The target is a bacterial Rrf2 family transcriptional regulator.

Target sequence: MVLSGGIVLYSLTTKYAVIALVELASREGPVPVKEIAQARDIPPYFLAKLIPPLVRAGILTSTRGKNGGVEFARDPSDVSLADLVRVIEGDDYFRECVFELDRCDGDPSCPLHDVWDPLRDQITQFLEETKIKYVADKLAAAKEEC

Starting binder sequence: GMSIKEKLELLRILAERAIKSQTKEDAEEFVDEFLELLYSFNKEEDKEEFDEAVEIFKNVTDNVDMEAVYNQ

The two are predicted to dock like this:
């Protein structure tokens, strides 16, 4: 169960990154960033925030010229959801206390730590195994069936 | 057209305006120019300019609450 307000699995910036890259995976060639923003109703500020770190990480590249924009630098079948979370949220994201309690880091005082660790591992495995291309293909298939 | 260095100078001007005014219009203009500049980089020739543009963006976000401004 996903809890809002007190437990956040990933930021709004990460959510928009997934949406933007799934949209990008459905296209060929470089895409102007404003076009991605318009297509998926993403505030341009979030794309401005998420694109530079993805370019620095080698997930995206920019192409200049009138037919320019952003495109994948790595095959989207090789880019996992975990790759995006690590770039945007940082390497420590999965080790933080999900309940934001001072007592969870280094534990013995957090009553839910032993329950949370296995769940965090399963969530991490899901994120590592789920590729952007797979998500894009599943969404494209779902739209055709409806 | 404008060189990369000229585009960076325009970006600095728009950043200063957005920081001073704290308005949605100036923040949007800054963000739009930043996004246009992302297409202008040759990653081999323009790495320093790319890094500089990112620093200008961070300066704006450090001095402007972008979510609040976009919701004006």
């Amino acid at each position: 169960m996903v809890l809002s307000g007190g437990i956040v699995l990933y930021s709004l910036t990460t959510k928009y990154a997934v949406i933007a890259l799934v949209e990008l995976a459905s296209r060929e060639g470089p895409v102007p960033v404003k076009e991605i923003a318009q297509a998926r109703d993403i505030p341009p500020y979030f794309l401005a925030k998420l694109i530079p770190p993805l370019v620095r990480a080698g997930i995206l590249t920019s192409t200049r010229g009138k037919n320019g924009g952003v495109e994948f630098a790595r095959d989207p079948s090789d880019v996992s959801l975990a790759d995006l979370v690590r770039v945007i949220e940082g390497d420590d994201y999965f080790r933080e206390c999900v309940f934001e309690l001072d007592r969870c880091d280094g534990d013995p005082s957090c009553p839910l730590h032993d329950v949370w660790d296995p769940l965090r591992d399963q969530i991490t495995q899901f994120l590592e195994e789920t590729k952007i291309k797979y998500v894009a293909d599943k969404l494209a298939a779902a739209k055709e069936e409806c | 057209g404008m060189s990369i260095k000229e585009k960076l100078e325009l970006l600095r001007i728009l950043a200063e305006r957005a920081i001073k005014s704290q308005t949605k219009e100036d923040a949007e203009e800054f963000v739009d120019e930043f996004l246009e500049l992302l297409y202008s980089f040759n990653k081999e020739e323009d790495k320093e300019e790319f890094d500089e543009a990112v620093e200008i963006f961070k300066n704006v976000t450090d001095n402007v609450d972008m979510e609040a401004v976009y919701n004006q």

All structures and binding outcomes below are computed predictions, not measurements.

## Design 1: L35F, F50Q, F57E

The combined L35F, F50Q and F57E change is predicted to hurt binding badly. In the starting binder, Leu35 rests against target Val33, Pro44 and Ala48, Phe50 against target Pro52 and Val55, and Phe57 against target Tyr45, Ala48 and Lys49. The variant cannot be placed reliably on the target. Trading two rings for polar groups plausibly removes needed hydrophobic packing, though no swap is isolated.

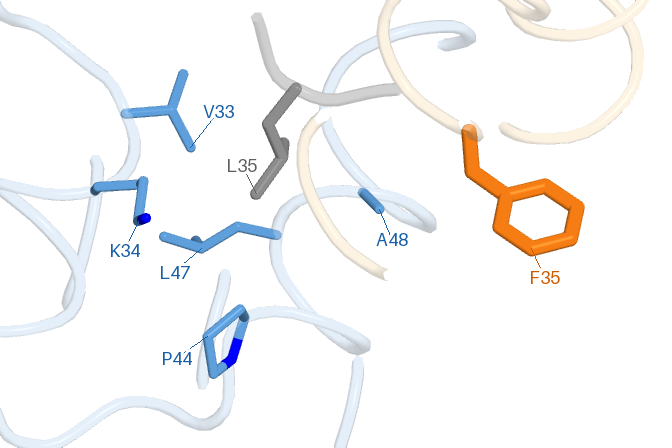
L35F laid onto the earlier pose, with the old side chain gray, the new one orange, and target residues including Val33, Pro44 and Ala48 blue. Here and below, any dashes link polar atoms that lie close in one sampled model; the text goes by what most predictions agree on, which may be fewer bonds.

## Design 2: L35F, N42D

When you put L35F and N42D into the binder, predicted affinity rises. On helix 2, Phe35 keeps leucine's partners and adds target Lys34, suggesting that the ring covers this patch more fully. In the following loop, Asp42 only grazes target Arg64, which Asn42 lay against. Either swap could be responsible, and both enter the parent sequence, the best so far and the basis for further swaps.

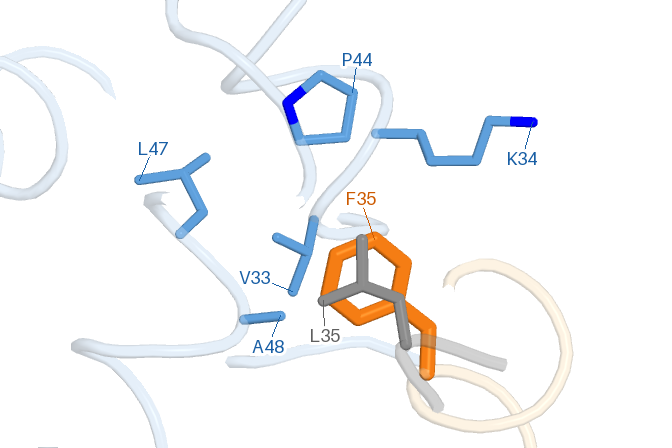
L35F beside target Val33, Lys34, Pro44, Leu47 and Ala48.

## Design 3: Y39R

What Y39R does to modelled binding, relative to the parent sequence, is reduce it sharply. Tyr39, on binder helix 2, hydrogen bonds to the backbone of target Val33 and lies against that residue, Gly68 and Gly69. With arginine, no dependable complex emerges. A long, charged side chain may fit poorly so close to the target's backbone.

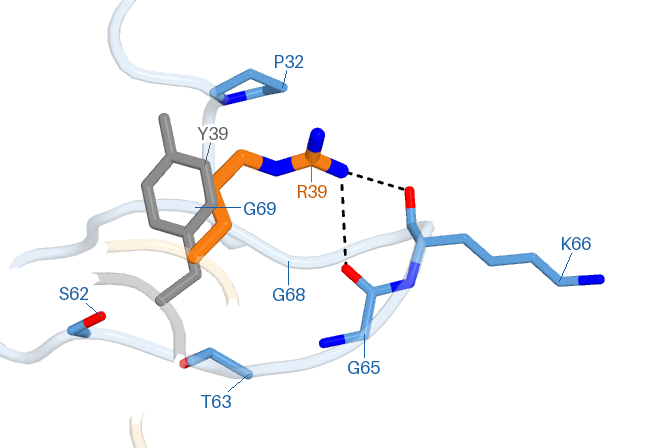
Y39R near target Pro32, Lys66, Gly68 and Gly69.

## Design 4: Y39E, D51Q, F57D

The Y39E, D51Q and F57D variant is expected to bind far worse. It gives up the binder's Tyr39 ring, the charge that pairs Asp51 with target Arg56, and the Phe57 ring over target Ala48 and Lys49. Two carboxylates at packing sites would be costly to strip of water, but with no reliable pose the blame cannot be divided.

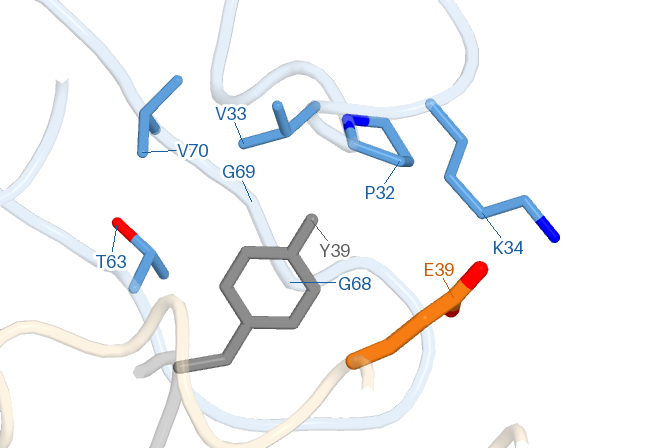
Y39E laid onto the earlier pose, near target Val33, Gly68 and Gly69.

## Design 5: F34W

If we introduce F34W, what we see is looser predicted binding. On binder helix 2, tryptophan touches target Ala48 and Pro52 just as phenylalanine does. Elsewhere, binder Phe50 loses target Arg56, while binder Leu38 and Asp42 gain packing with target Ser62 and Arg64, respectively. These shifts do not clearly explain the decline, although the bulkier ring may disturb the fit.

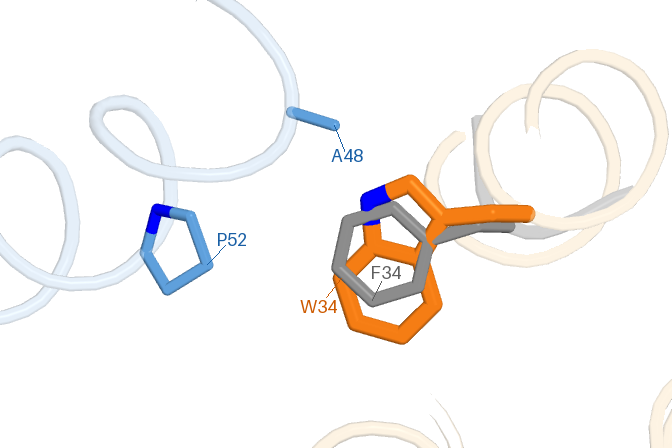
F34W beside target Ala48 and Pro52.

## Design 6: D32L, F34Y

The D32L and F34Y change greatly hurts predicted binding, and leaves the binder's placement uncertain. Leucine cannot keep the salt bridge from binder Asp32 to target Lys34, and tyrosine brings a hydroxyl to the ring facing nonpolar target Ala48 and Pro52. Either helix 2 swap could do the damage.

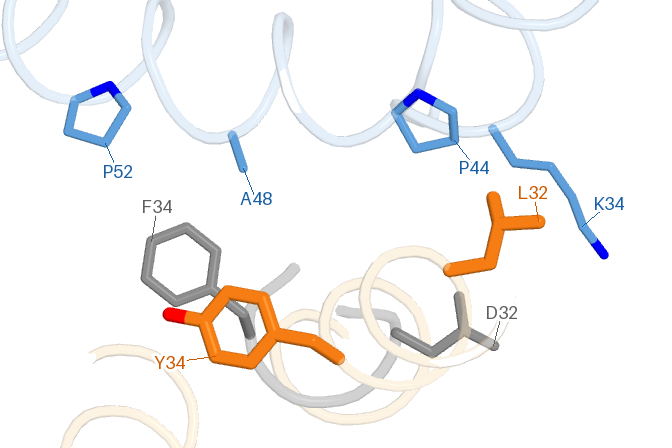
D32L and F34Y with target Lys34, Pro44, Ala48 and Pro52.

## Design 7: K43I

When you put K43I into the binder, computed affinity holds. The loop residue Lys43 only brushes target Val55 and Gly58, and isoleucine makes no lasting contact, so little seems to be at stake. The parent sequence keeps lysine.

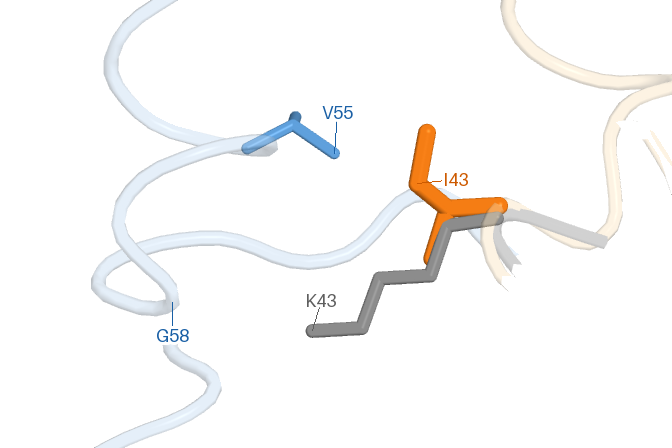
K43I near target Val55 and Gly58.

## Design 8: K5P, Y39N, T61W

What K5P, Y39N and T61W do to predicted binding is improve it. On binder helix 3, Thr61 has no stable partner, whereas Trp61 reaches target Tyr45, Phe46 and Lys49. Binder Asn39 keeps only target Gly69 from tyrosine's contacts, and position 5, on helix 1, stays off the interface. The binder's loop also engages, with Lys43 hydrogen bonding to the backbone of target Val55 and Glu45 pairing with target Arg64.

The new aromatic packing is an attractive explanation, but it is not tested alone. All three swaps join the parent sequence.

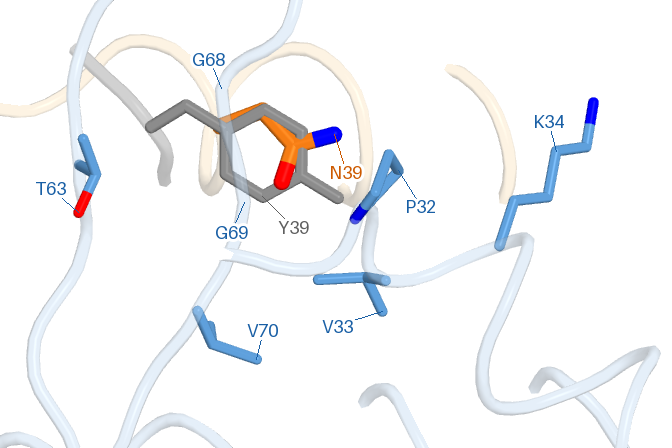
Y39N near target Pro32, Val33, Gly68 and Gly69.

## Design 9: L38V

The L38V variant is predicted to bind worse. Leu38, on binder helix 2, sits against target Ile51, while valine only skims Ile51 and Ser62. Both side chains are hydrophobic, so the likely issue is reach: valine is one carbon shorter.

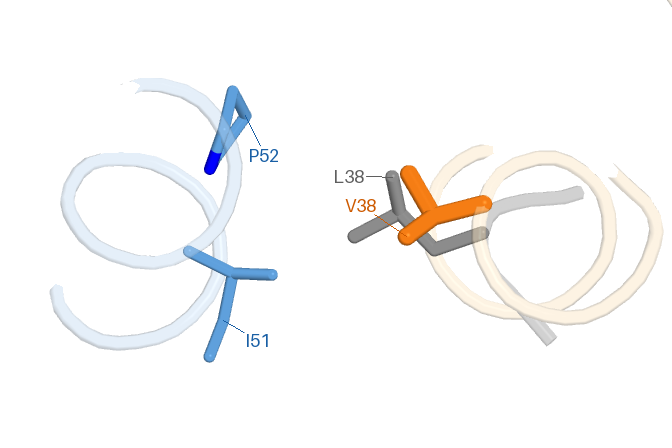
L38V beside target Ile51 and Pro52.

## Design 10: A68E, Y70F

If we introduce A68E and Y70F, modelled binding becomes much looser. On binder helix 4, Tyr70 covers target Pro44 and Tyr45, but Phe70 retains only Tyr45. Neither residue at binder position 68 holds a target contact. The hydroxyl may help seat the ring, or the new charge may act indirectly; the small contact change hardly explains so large a drop.

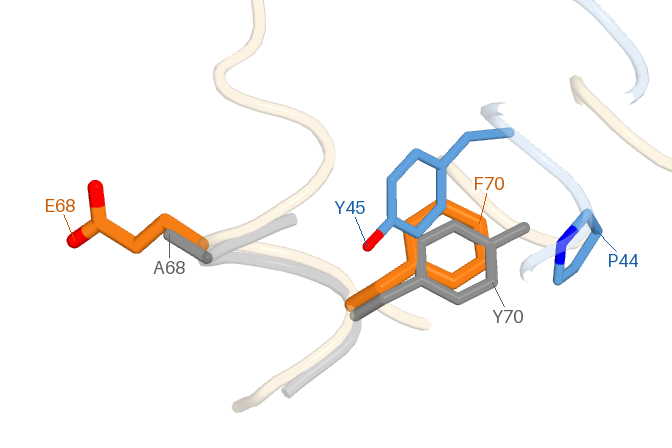
Y70F and A68E with target Pro44 and Tyr45.

## Design 11: F50Y

The F50Y change hurts computed binding. Phe50, on binder helix 3, spans target Pro52, Val55 and Arg56, whereas tyrosine keeps only Pro52. Binder Asp51 and Val54 also lose target Arg56, and binder Leu38 loses target Ile51. A hydroxyl in this largely nonpolar site probably forces the ring to shift, unsettling its neighbours.

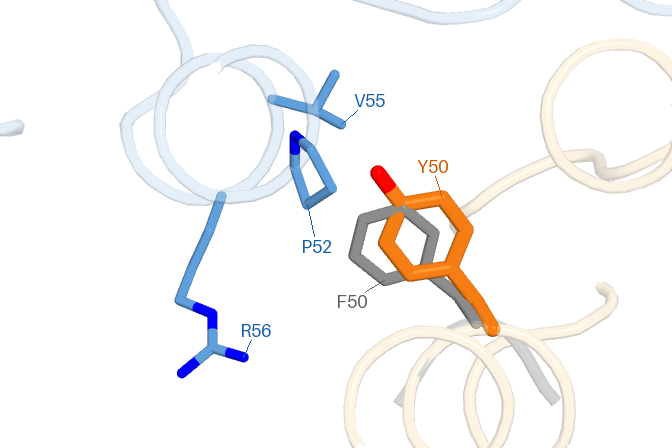
F50Y beside target Pro52, Val55 and Arg56.

## Design 12: D46N, F57S

When you put D46N and F57S into binder helix 3, predicted affinity falls. Position 46 has only glancing contact with target Arg64 either way. Serine, however, abandons the packing of Phe57 against target Ala48 and Lys49, and binder Trp61 trades target Tyr45 for Ala48. The missing ring seems the likelier cause, though the lost charge may contribute.

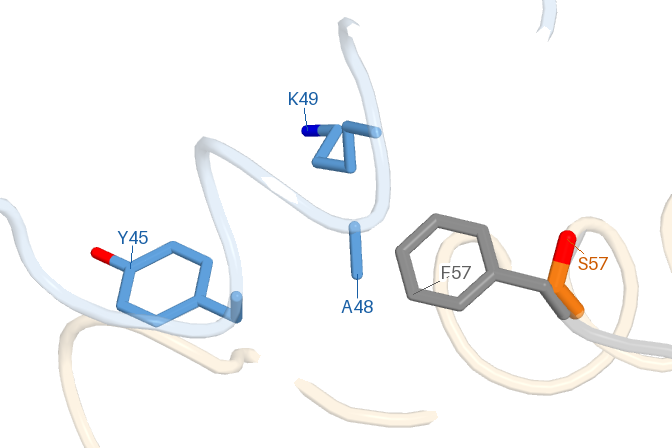
F57S near target Tyr45, Ala48 and Lys49.

## Design 13: L38Q, E67Q, N71R

Relative to the parent sequence, L38Q, E67Q and N71R reduce predicted binding severely, with no trustworthy pose. Beforehand, binder Leu38 meets target Ile51, while on helix 4 Glu67 leans on target Tyr45 and Asn71 just reaches it. A polar amide would suit Ile51 poorly, but the helix 4 swaps may matter too.

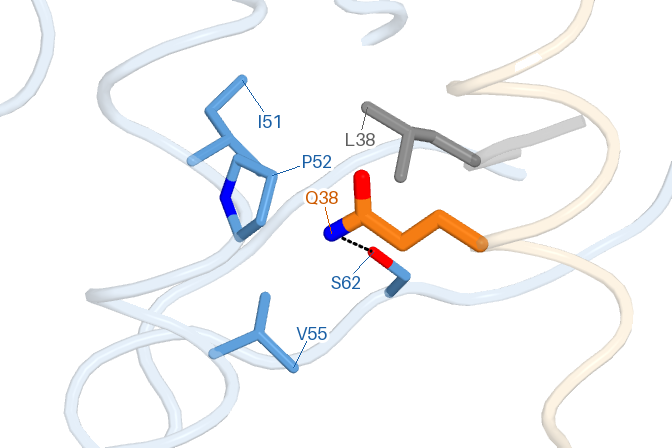
L38Q near target Ile51, Pro52, Val55 and Ser62.

## Design 14: D42Q

The D42Q variant is expected to bind about equally well. In this parent sequence, binder Asp42 lies against target Arg64, and glutamine does likewise, so a negative charge here appears dispensable. Binder Lys43 loses its hold on target Val55 without evident cost. Aspartate stays.

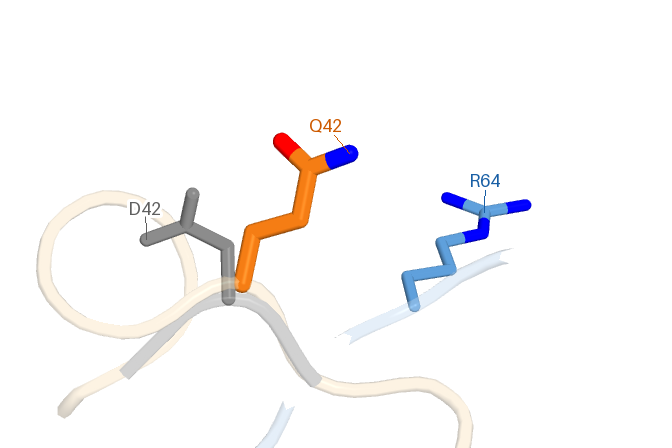
D42Q beside target Arg64.

## Design 15: D51L, Y70L

If we introduce D51L and Y70L, we see far looser predicted binding and no well-defined complex. Binder Leu51 cannot form aspartate's salt bridge with target Arg56, and Leu70 lacks the ring that covers target Pro44 and Tyr45. Two separate sites change at once, so either loss could dominate.

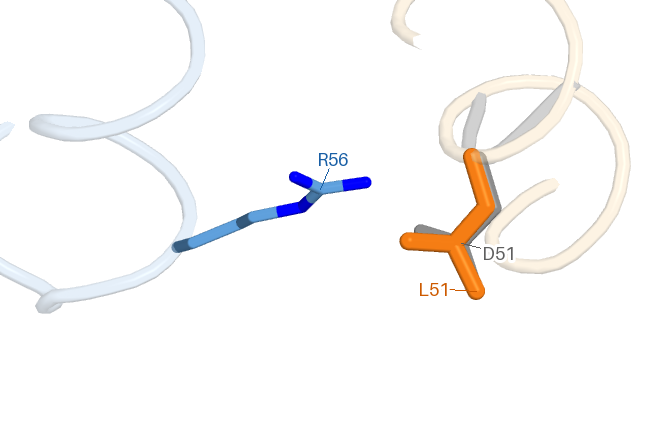
D51L laid onto the earlier pose, beside target Arg56.

## Design 16: K43I, M66F, Y70F

The K43I, M66F and Y70F change hurts modelled binding greatly. Binder Ile43 touches target Val55 and Ser62 but lacks lysine's hydrogen bond. On helix 4, Phe66 meets target Tyr45 as methionine does, Phe70 again loses target Pro44, and Glu67 leaves target Tyr45. K43I was neutral in an earlier parent sequence, which points tentatively to helix 4.

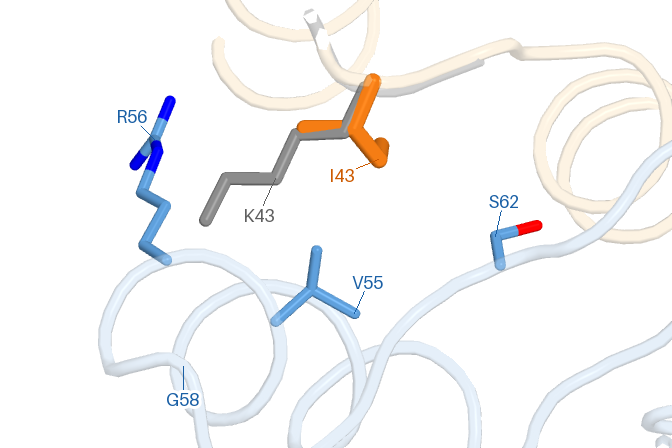
K43I near target Val55, Arg56, Gly58 and Ser62.

## Design 17: D32Y, Y70M

When you put D32Y and Y70M into the binder, computed affinity falls steeply, and the pose becomes unreliable. Binder Asp32 can no longer pair with target Lys34, and a flexible methionine replaces the flat ring over target Pro44 and Tyr45. Both losses are plausible causes, and this design cannot separate them.

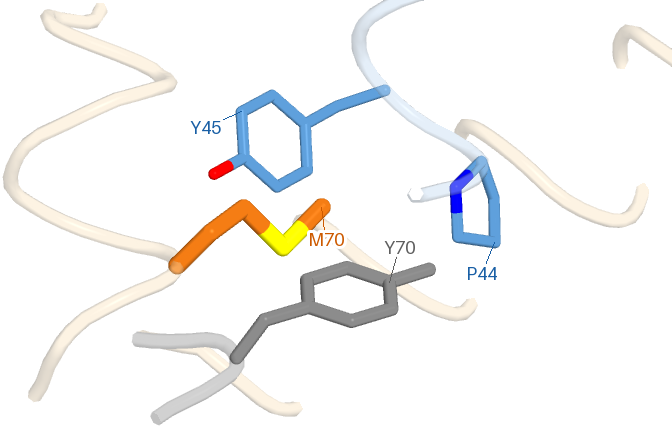
Y70M beside target Pro44 and Tyr45.

## Design 18: F35L, N39R, W61E

What F35L, N39R and W61E do to predicted binding is weaken it greatly. Binder Leu35 loses phenylalanine's contacts with target Pro44 and Leu47. Binder Arg39 leaves target Gly69 and hydrogen bonds to the backbone of target Lys66. Binder Glu61 touches and hydrogen bonds to target Tyr45, but gives up Phe46 and Lys49. The new polar bonds apparently cannot repay the lost packing.

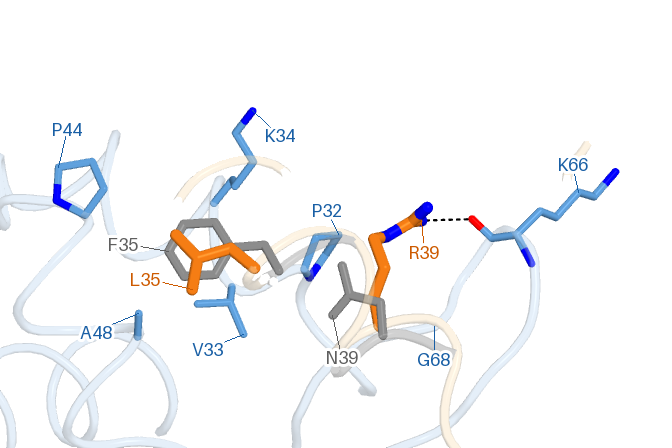
F35L and N39R with target Val33, Lys34, Pro44, Ala48 and Lys66.

## Design 19: V31I

The V31I variant is predicted to bind better. On binder helix 2, Val31 touches only target Pro44 in the parent sequence, while isoleucine also reaches Tyr45. The extra carbon probably fills a small gap, outweighing any repulsion as binder Lys58 comes near target Arg56. The swap is kept.

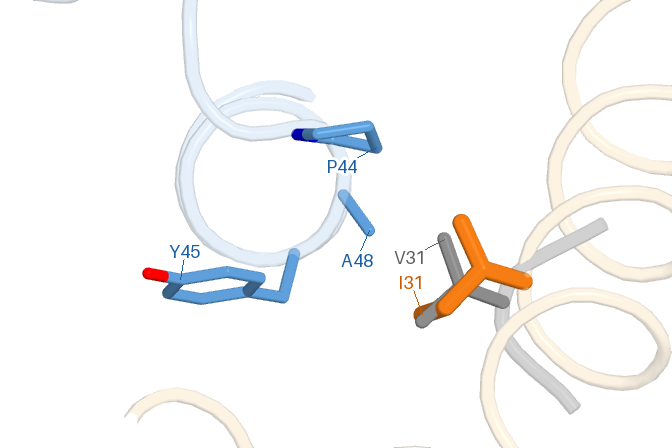
V31I beside target Pro44, Tyr45 and Ala48.

## What the target wants

Design 19 is the best overall, with far better predicted binding than the start. It carries K5P, V31I, L35F, Y39N, N42D and T61W.

Final binder sequence: GMSIPEKLELLRILAERAIKSQTKEDAEEFIDEFFELLNSFDKEEDKEEFDEAVEIFKNVWDNVDMEAVYNQ

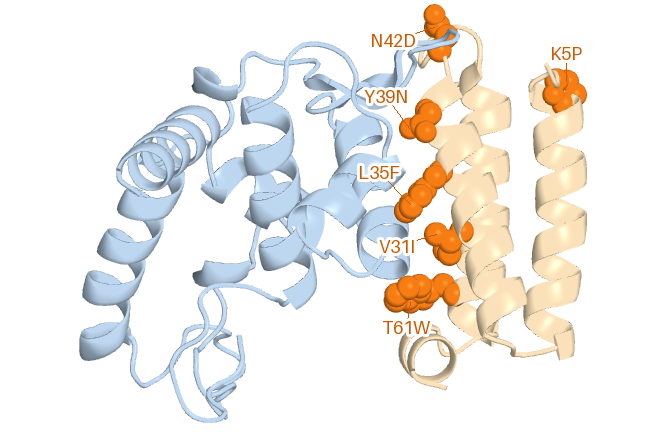
The final complex, with the target pale blue, the binder pale orange, and side chains that differ from the start as orange spheres.

The predictions favor closely fitted hydrophobic side chains. On binder helix 2, that means Ile31 against target Pro44 and Tyr45, Phe34 against target Ala48 and Pro52, and Leu38 against target Ile51. On helix 3, it means Phe50 over target Pro52 and Val55. They also favor the binder's Phe35, Phe57, Trp61 and Tyr70 rings around the target helix running from Pro44 through Lys49, although that evidence comes from combined swaps.

Around this core, the favored designs keep binder Asp32 and Asp51 opposite target Lys34 and Arg56. They also have an uncharged residue at binder position 39, where asparagine hydrogen bonds to the backbone of target Val33 in the final model. Binder loop positions 42 and 43 are more forgiving. In the binder, the predictions argue against arginine at 39, a larger ring at 34, a shorter chain at 38, a hydroxyl at 50, and trading interface rings for small or charged side chains.